Biochemist: The surface this 63-residue minibinder covers is mostly helical, and belongs to a putative dihydroxyacetone kinase regulator from Eubacteriales.

The target sequence is: MSSSLITKNALAQSLKSLMMHHSLNKISVKMVTDACGVTRHTFYNHFHDVYELLDWIFENEVIDELDEHCRLSNWKEGLMIVLNYTQENRVICTNTCRSMGREHLELFLYKTFTRALTGVIEDISKDLTTVVEENIKKEVSEFYSYAITGEFLKWINNGMKESKEDVADRIARMLDGTILYMIKKITA

The starting binder is: DDDDDDDDDKRAKIDFLLSMYAAFVRRVIRRARRGKISKEEAQELIDKAAKFYGRIIREIQNS

The two are predicted to dock like this:
Amino acid sequence: MSSSLITKNALAQSLKSLMMHHSLNKISVKMVTDACGVTRHTFYNHFHDVYELLDWIFENEVIDELDEHCRLSNWKEGLMIVLNYTQENRVICTNTCRSMGREHLELFLYKTFTRALTGVIEDISKDLTTVVEENIKKEVSEFYSYAITGEFLKWINNGMKESKEDVADRIARMLDGTILYMIKKITA
Amino acid sequence: DDDDDDDDDKRAKIDFLLSMYAAFVRRVIRRARRGKISKEEAQELIDKAAKFYGRIIREIQNS
């Protein structure tokens, strides 16, 4: 486990460094492995391609910080964590959006927000006297996850000119209290 | 003595590897400070990373 983590992190840092100067579309496995001094065989022991490595980078760097902020009491802090990560990694995120990697970033954001909203919705459901069906929780989570993902992609594609605080405020105004209302409406 | 380009390439690659090791160490220390891993786990990761990067650097120096 720890040896695998060290190798994956070396590959990750190599890819991130290359993305500062190359379009993701032009980065080969050979370029990544040459940069950190491992073999292509070693790469393929961990990842099928550079896009799977990119998926791992996003999950490894975001989920570690986010998992503690997926509750009704602290989801706004979680939102800010993802916004801050995106801003700190603007070049990588922009490069990804302009490449074959766009769908990978989109799916990562969608899964990330779905995971976070699942925790929020579980907390809301515990406070209700009515049992909320699992398919309703799933549908509500996915609906809001698409919306938040869209806000992030728009922000990235527009060059992140709007401050992360303004993006967070807009998303929070649209979500705060509305998830509870939506669940009550559907289950009534 | 006229292998300055090769020496510059080796030095640049070694510098990059050292920067990656340093970044990994900073992340491990941050995770330990946040209670995500124990101090013992952090030290083990740092030691293993030193061996990993050290081996690669020695290979470059000997190439």
């Amino acid at each position: 486990m720890s040896s695998s983590l060290i190798t994956k992190n070396a590959l990750a840092q190599s890819l991130k460094s290359l993305m500062m100067h190359h379009s993701l579309n032009k980065i080969s496995v050979k370029m990544v492995t040459d940069a950190c001094g491992v073999t292509r065989h070693t790469f393929y022991n961990h990842f099928h391609d550079v896009y799977e490595l990119l998926d791992w980078i996003f999950e490894n760097e975001v989920i570690d910080e986010l998992d503690e902020h997926c509750r009704l009491s602290n989801w706004k802090e979680g939102l800010m964590i993802v916004l801050n990560y995106t801003q700190e990694n603007r070049v990588i995120c922009t490069n990804t959006c302009r490449s074959m990697g766009r769908e990978h970033l989109e799916l990562f954001l969608y899964k990330t927000f779905t995971r976070a909203l699942t925790g929020v919705i579980e907390d809301i459901s515990k406070d209700l006297t009515t049992v909320v069906e699992e398919n309703i929780k799933k549908e509500v989570s996915e609906f809001y996850s698409y919306a938040i993902t869209g806000e992030f992609l728009k922000w990235i594609n527009n060059g992140m000119k709007e401050s992360k605080e303004d993006v967070a405020d807009r998303i929070a105004r649209m979500l705060d209290g509305t998830i509870l209302y939506m669940i009550k409406k559907i289950t009534a | 003595d006229d292998d300055d380009d090769d020496d510059d390439d080796k030095r640049a690659k070694i510098d990059f590897l050292l920067s990656m090791y340093a970044a990994f160490v900073r992340r491990v220390i941050r995770r330990a400070r946040r209670g995500k891993i124990s101090k013992e786990e952090a030290q083990e990761l740092i030691d293993k990373a030193a061996k990993f990067y050290g081996r690669i650097i020695r290979e470059i120096q000997n190439s």

Structural biologist: The binder's first helix lays F16, L17, M20 and F24 against the target's N-terminal helix and its A35 and C36. Binder R27, R30, R31, R34 and K36 face an acidic target stretch, N60 to E68, while the second helix covers target S2, I6, A10, G37 and V38. All these structures are computed, and the effects on binding are predicted from them rather than measured.

Biochemist: With the start as our reference, is F16T plus K48H an improvement or a regression?

Structural biologist: A predicted regression. Binder F16 rests against target S14, S17 and A35, whereas the smaller threonine finds no lasting partner. H48 keeps the hydrogen bond to target S2 and adds contact with I6, but binder M20, F52 and Y53 lose some packing. I suspect the missing ring, though the substitutions aren't separated.

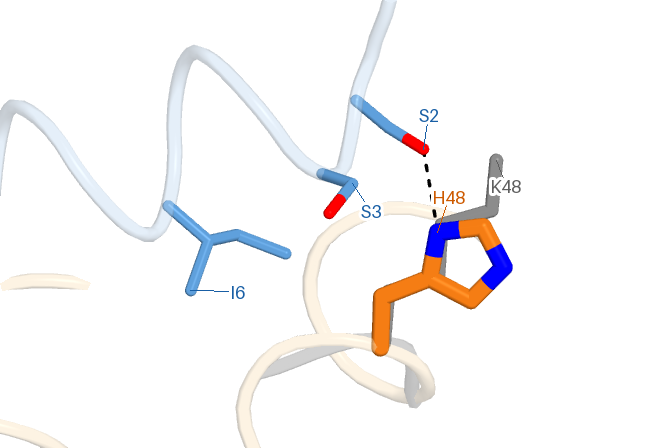
K48H beside target S2, S3 and I6, with the old side chain gray, the new one orange and target residues blue. Here and below, any dashes link polar atoms that lie close in one sampled model; the text goes by what most predictions agree on, which may be fewer bonds.

Biochemist: Can I order F16H with M20R without worrying about losing binding?

Structural biologist: No, predicted binding drops sharply, and the mutant has no reliable placement. Binder M20 normally lies against target Q13 and C36, one helical turn from F16. Making both hydrophobic residues polar plausibly undermines that patch.

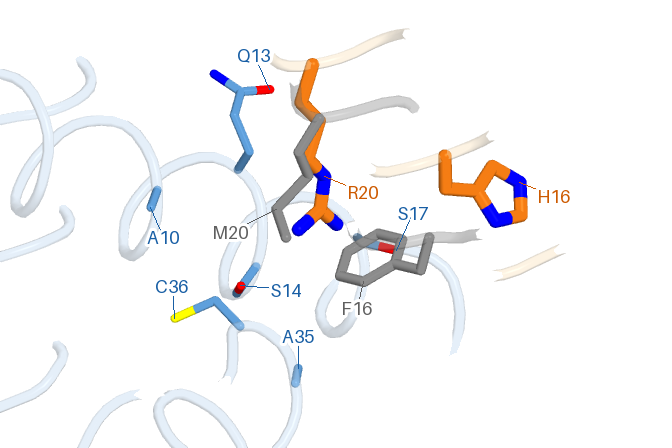
F16H and M20R with target A10, Q13, S14, S17, A35 and C36.

Biochemist: True or false: R34P with F52L changes binding very little.

Structural biologist: False; predicted binding deteriorates greatly, and the new contacts are too uncertain to describe. In the reference, R34 forms salt bridges with target D64 and E65, and F52 covers target I6, T7, A10 and V38. Proline may distort the first helix's end, and leucine may underfill the ring's site.

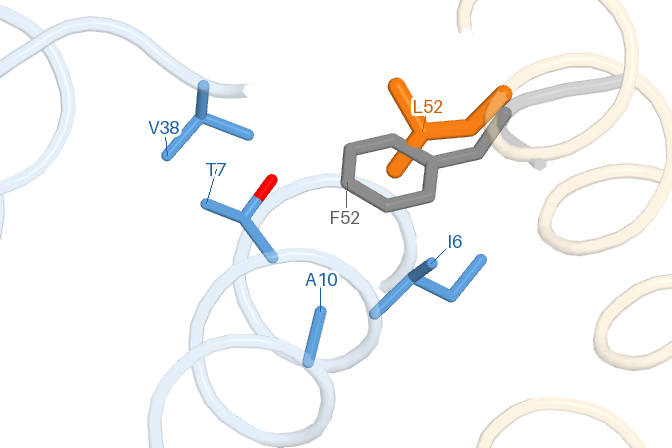
F52L laid onto the reference pose, with target I6, T7, A10 and V38.

Biochemist: Can R31Y be regarded as beneficial for engaging the target?

Structural biologist: No, it is predicted to be highly detrimental. Tyrosine still lies against target D64, but a hydrogen bond replaces arginine's salt bridge. I infer that this acidic region prefers a positive charge at binder position 31.

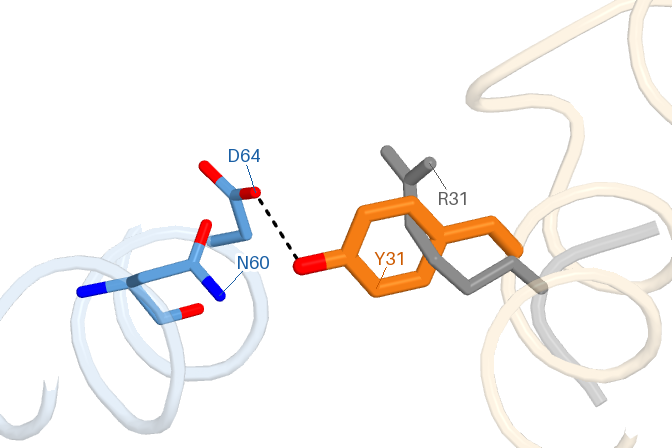
R31Y with target N60 and D64.

Biochemist: Does K48E retain, exceed or fall short of the reference's binding?

Structural biologist: It exceeds it in the prediction and becomes the reference. This second-helix position trades a hydrogen bond to target S2 for one to the backbone of S3. A carboxylate may suit the beginning of the target helix, where backbone amides tend to be exposed.

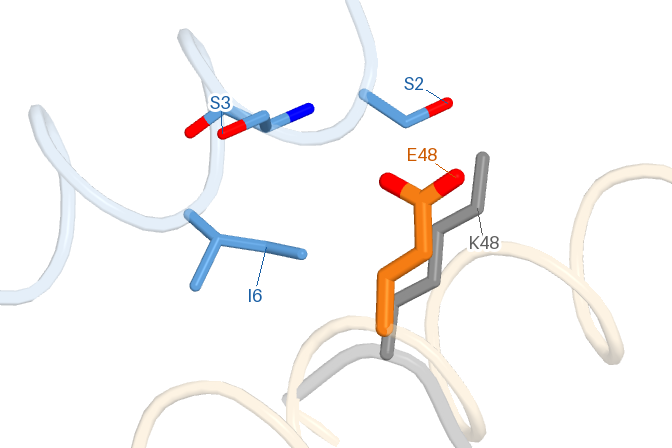
K48E with target S2, S3 and I6.

Biochemist: Is L17F with F24M a step forward or back?

Structural biologist: A long step back, as modelled. Binder L17 touches target C36, and F24 sits against target L5, I6 and N9. Both replacements are hydrophobic but differently shaped, and without a trustworthy pose I can't apportion blame.

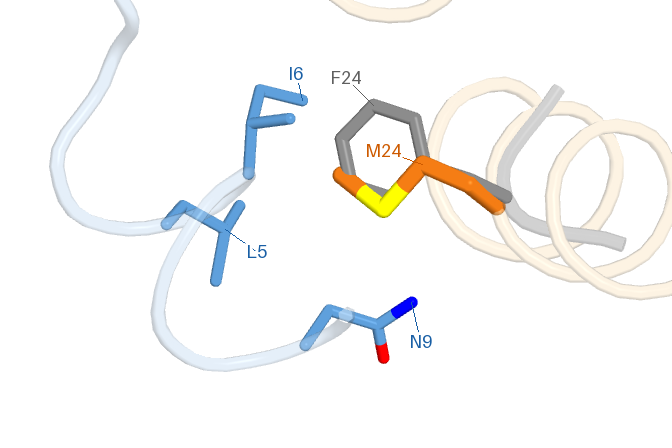
F24M with target L5, I6 and N9.

Biochemist: Could I order F24M with R27E and expect to keep binding?

Structural biologist: No, expect a large drop. M24 keeps target I6 and N9 but loses L5. E27 gives up arginine's hydrogen bond to the target N60 backbone and its salt bridge with D64. Binder A49 also leaves target I6, although binder F16 and M20 gain packing. Either substitution could be responsible.

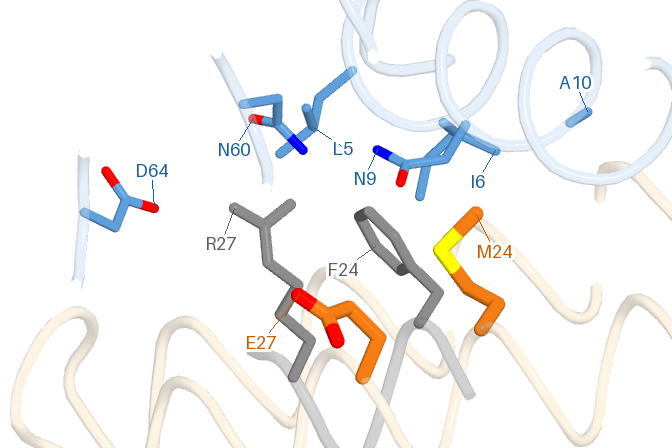
F24M and R27E with target L5, I6, N9, A10, N60 and D64.

Biochemist: True or false: F24M with R34K makes little difference.

Structural biologist: False; computed binding is much weaker. Methionine touches the same target residues as the ring. Lysine keeps the salt bridge to target E65 but loses E68 and the hydrogen bond to D64's backbone, while binder K36 loses its bridge to target D67. That thinner polar network may contribute.

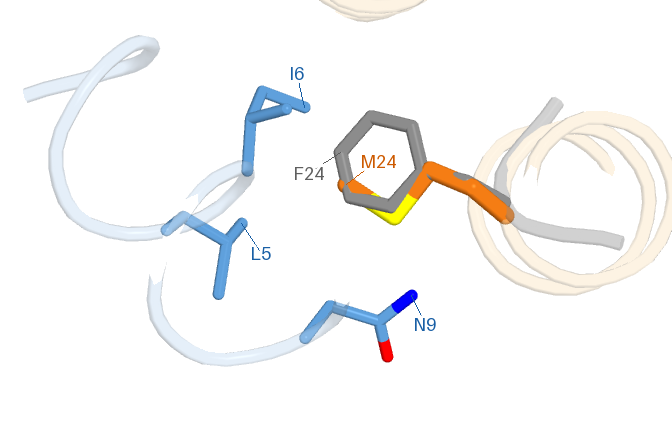
F24M beside target L5, I6 and N9.

Biochemist: Would you call A23N with K36R beneficial?

Structural biologist: Yes, it is predicted to help, and both carry forward. Binder A23 has no stable partner, whereas asparagine hydrogen-bonds to target Q13, as the binder's M20 backbone now does. In the binder loop, R36 keeps the salt bridge to target D67, adds one to E68 and hydrogen-bonds to D64's backbone. Arginine's broad charged group can serve several partners, though either substitution may supply the gain.

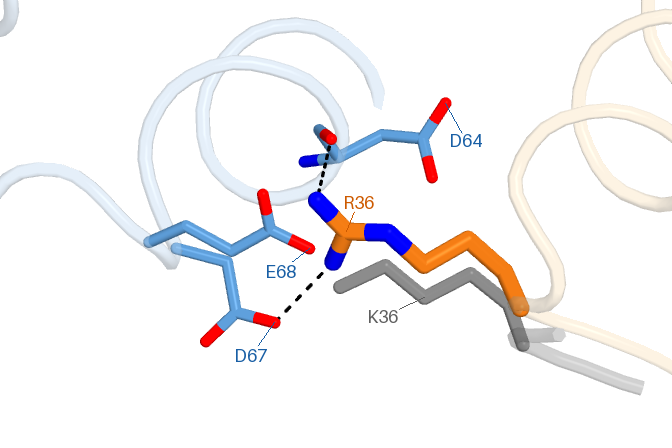
K36R with target D64, D67 and E68.

Biochemist: Does F16H alone match, beat or trail this reference?

Structural biologist: It trails in predicted binding. Phenylalanine lies against target S14, S17 and A35, while histidine only grazes the last two. A smaller, more polar ring seems to cover this spot poorly, and the new contact between binder M20 and target A10 doesn't compensate.

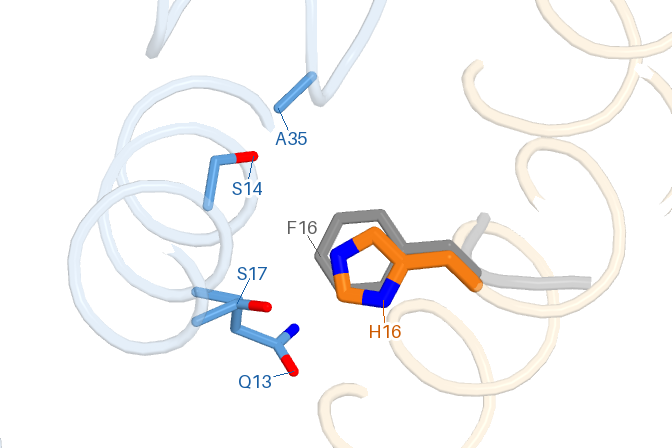
F16H with target Q13, S14, S17 and A35.

Biochemist: Is R27E with E59R an improvement or a regression?

Structural biologist: A predicted improvement, and the new reference. E27 loses the hydrogen bond to target N60's backbone, and R59 merely brushes target G37 where glutamate had no steady contact, so their own contacts don't explain it. The benefit may be indirect: binder R31 gains a hydrogen bond to target N60, and binder M20 and R34 settle against target A10 and E65, respectively.

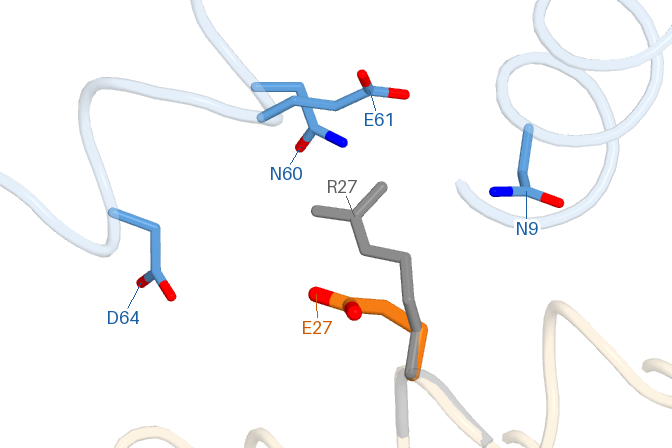
R27E with target N9, N60, E61 and D64.

Biochemist: Is F24M by itself safe to order?

Structural biologist: No, binding is expected to fall. Methionine keeps target I6 and N9 and even adds L5, so lost partners aren't the explanation. Perhaps a rigid, flat ring fits this surface better than a flexible chain.

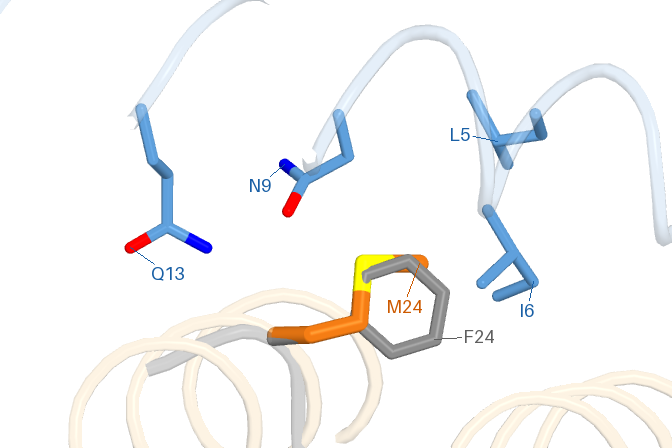
F24M with target L5, I6, N9 and Q13.

Biochemist: True or false: F16Y with L17F leaves binding much as it is.

Structural biologist: False; modelled binding deteriorates badly. F17 still meets target C36, but Y16 only skims target Q13, S14 and S17, where phenylalanine rests on S17 and A35. Binder M20 and N23 lose their hydrogen bonds to target Q13, and binder K13 loses one to target D34's backbone. The added bulk may unseat this part of the helix.

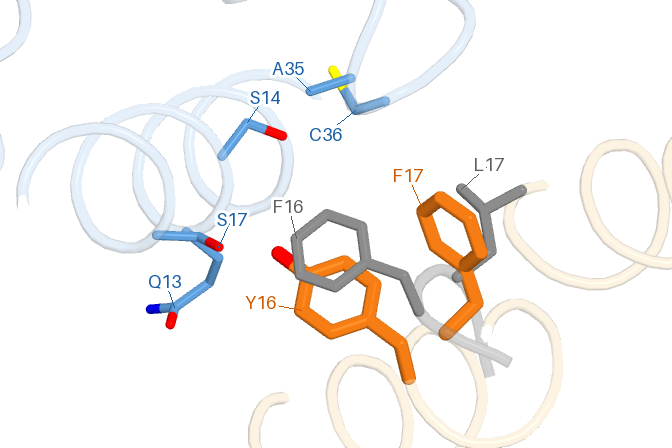
F16Y and L17F with target Q13, S14, S17, A35 and C36.

Biochemist: Does L17M with E48Y benefit engagement?

Structural biologist: No, the prediction is strongly unfavorable. M17 keeps target C36, and Y48 leans on target I6, whereas E48 by now only brushes S2 and I6. Binder F24 gains target L5, but binder K13 and I56 lose target D34 and G37, respectively, which suggests an unhelpful shift of the binder.

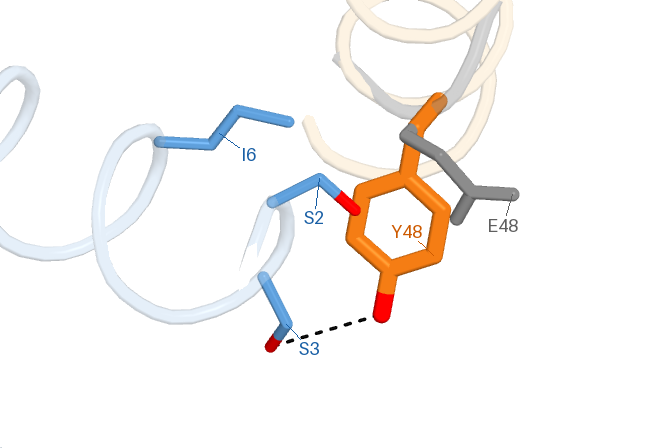
E48Y with target S2, S3 and I6.

Biochemist: Does I56K with R59Y retain, exceed or fall short of the reference?

Structural biologist: It retains about the same predicted binding, so the reference stays. Lysine preserves isoleucine's packing against target G37 and adds a hydrogen bond to its backbone, while Y59 loses arginine's light touch there. Binder K13, M20 and F52 shed contacts, so gains and losses may cancel.

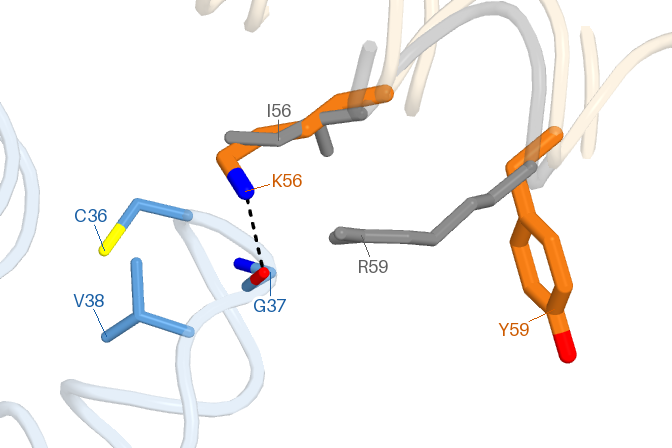
I56K and R59Y with target C36, G37 and V38.

Biochemist: Is the mutant with K13R and R31K better or worse?

Structural biologist: Neither; it is predicted to perform on par and isn't carried forward. R13 only grazes target D34, losing lysine's hydrogen bond. K31 exchanges hydrogen bonds to target N60 for a salt bridge with D64, and binder R34 gains a bridge to target E65. That fits the idea that positive charge matters at position 31.

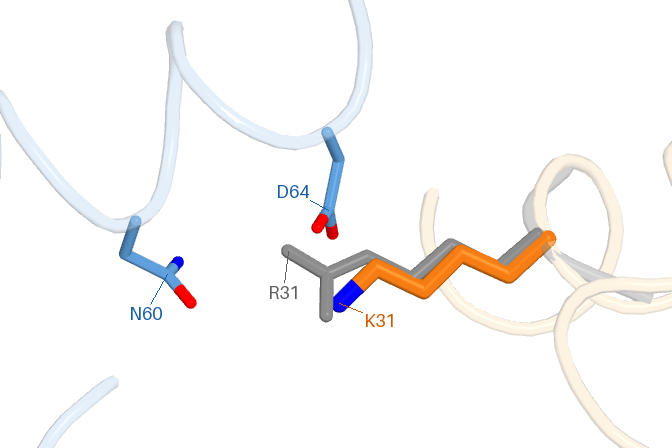
R31K with target N60 and D64.

Biochemist: Can I order E48N with F52Y without risking binding?

Structural biologist: No, a steep loss is predicted. N48, like glutamate, hardly reaches target S2 and I6. Y52 keeps target I6 and hydrogen-bonds to C36's backbone, but leaves T7, A10 and V38, and first-helix contacts rearrange too. The hydroxyl may be hard to accommodate in this largely nonpolar site.

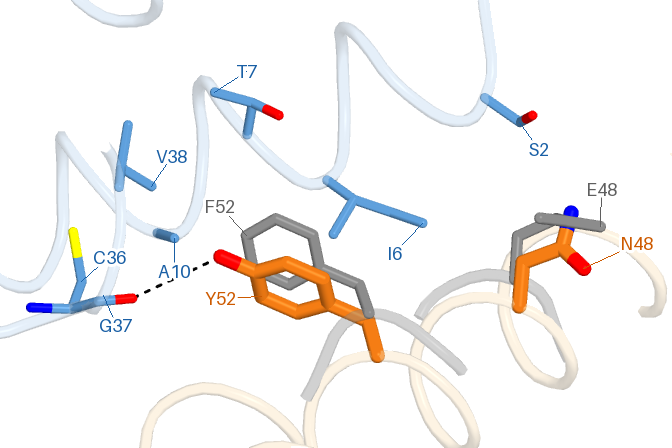
E48N and F52Y with target S2, I6, T7, A10, C36, G37 and V38.

Biochemist: True or false: N23H with F52Y has little effect.

Structural biologist: False; computed binding is far poorer. H23 keeps a hydrogen bond to target Q13 and also presses against it, though binder M20 loses its backbone bond there. Y52 again keeps only target I6 of the ring's former partners. The repetition points toward tyrosine, but neither mutant isolates it.

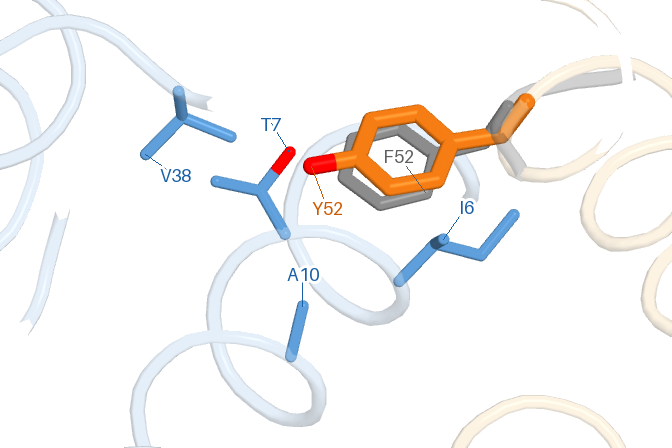
F52Y with target I6, T7, A10 and V38.

Biochemist: Which design comes out best overall?

Structural biologist: The one carrying A23N, R27E, K36R, K48E and E59R. Its predicted binding is far better than the start's, and its interface is modelled with confidence.

Its sequence is: DDDDDDDDDKRAKIDFLLSMYANFVREVIRRARRGRISKEEAQELIDEAAKFYGRIIRRIQNS

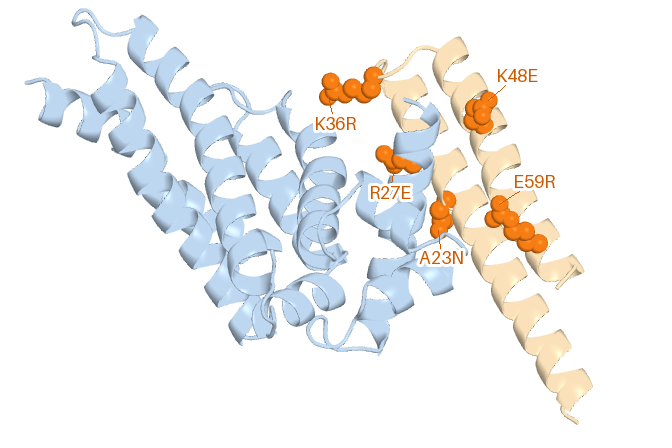
The whole final complex, with the target pale blue, the binder pale orange and side chains that differ from the start as orange spheres.

Biochemist: So what does this target want from a binder?

Structural biologist: The predictions favor phenylalanine at binder positions 16, 24 and 52, along the target's N-terminal helix, with L17 and M20 packing alongside. Single substitutions support F16 and F24, while the case for the others rests on paired ones.

Facing the target's acidic stretch, they favor a positive side chain at binder position 31 and, on paired evidence, arginines at 34 and 36. More positive charge isn't needed everywhere, since binder E27 is accepted together with R59. They also favor glutamate at binder position 48, near the target's N-terminus, and asparagine at 23, which arrives with R36 and hydrogen-bonds to target Q13.

They argue against histidine at binder position 16, methionine at 24 and tyrosine at 31, and less directly against tyrosine at 16 or 52, arginine at 20 and proline at 34. Even conservative-looking replacements of the three phenylalanines are best avoided.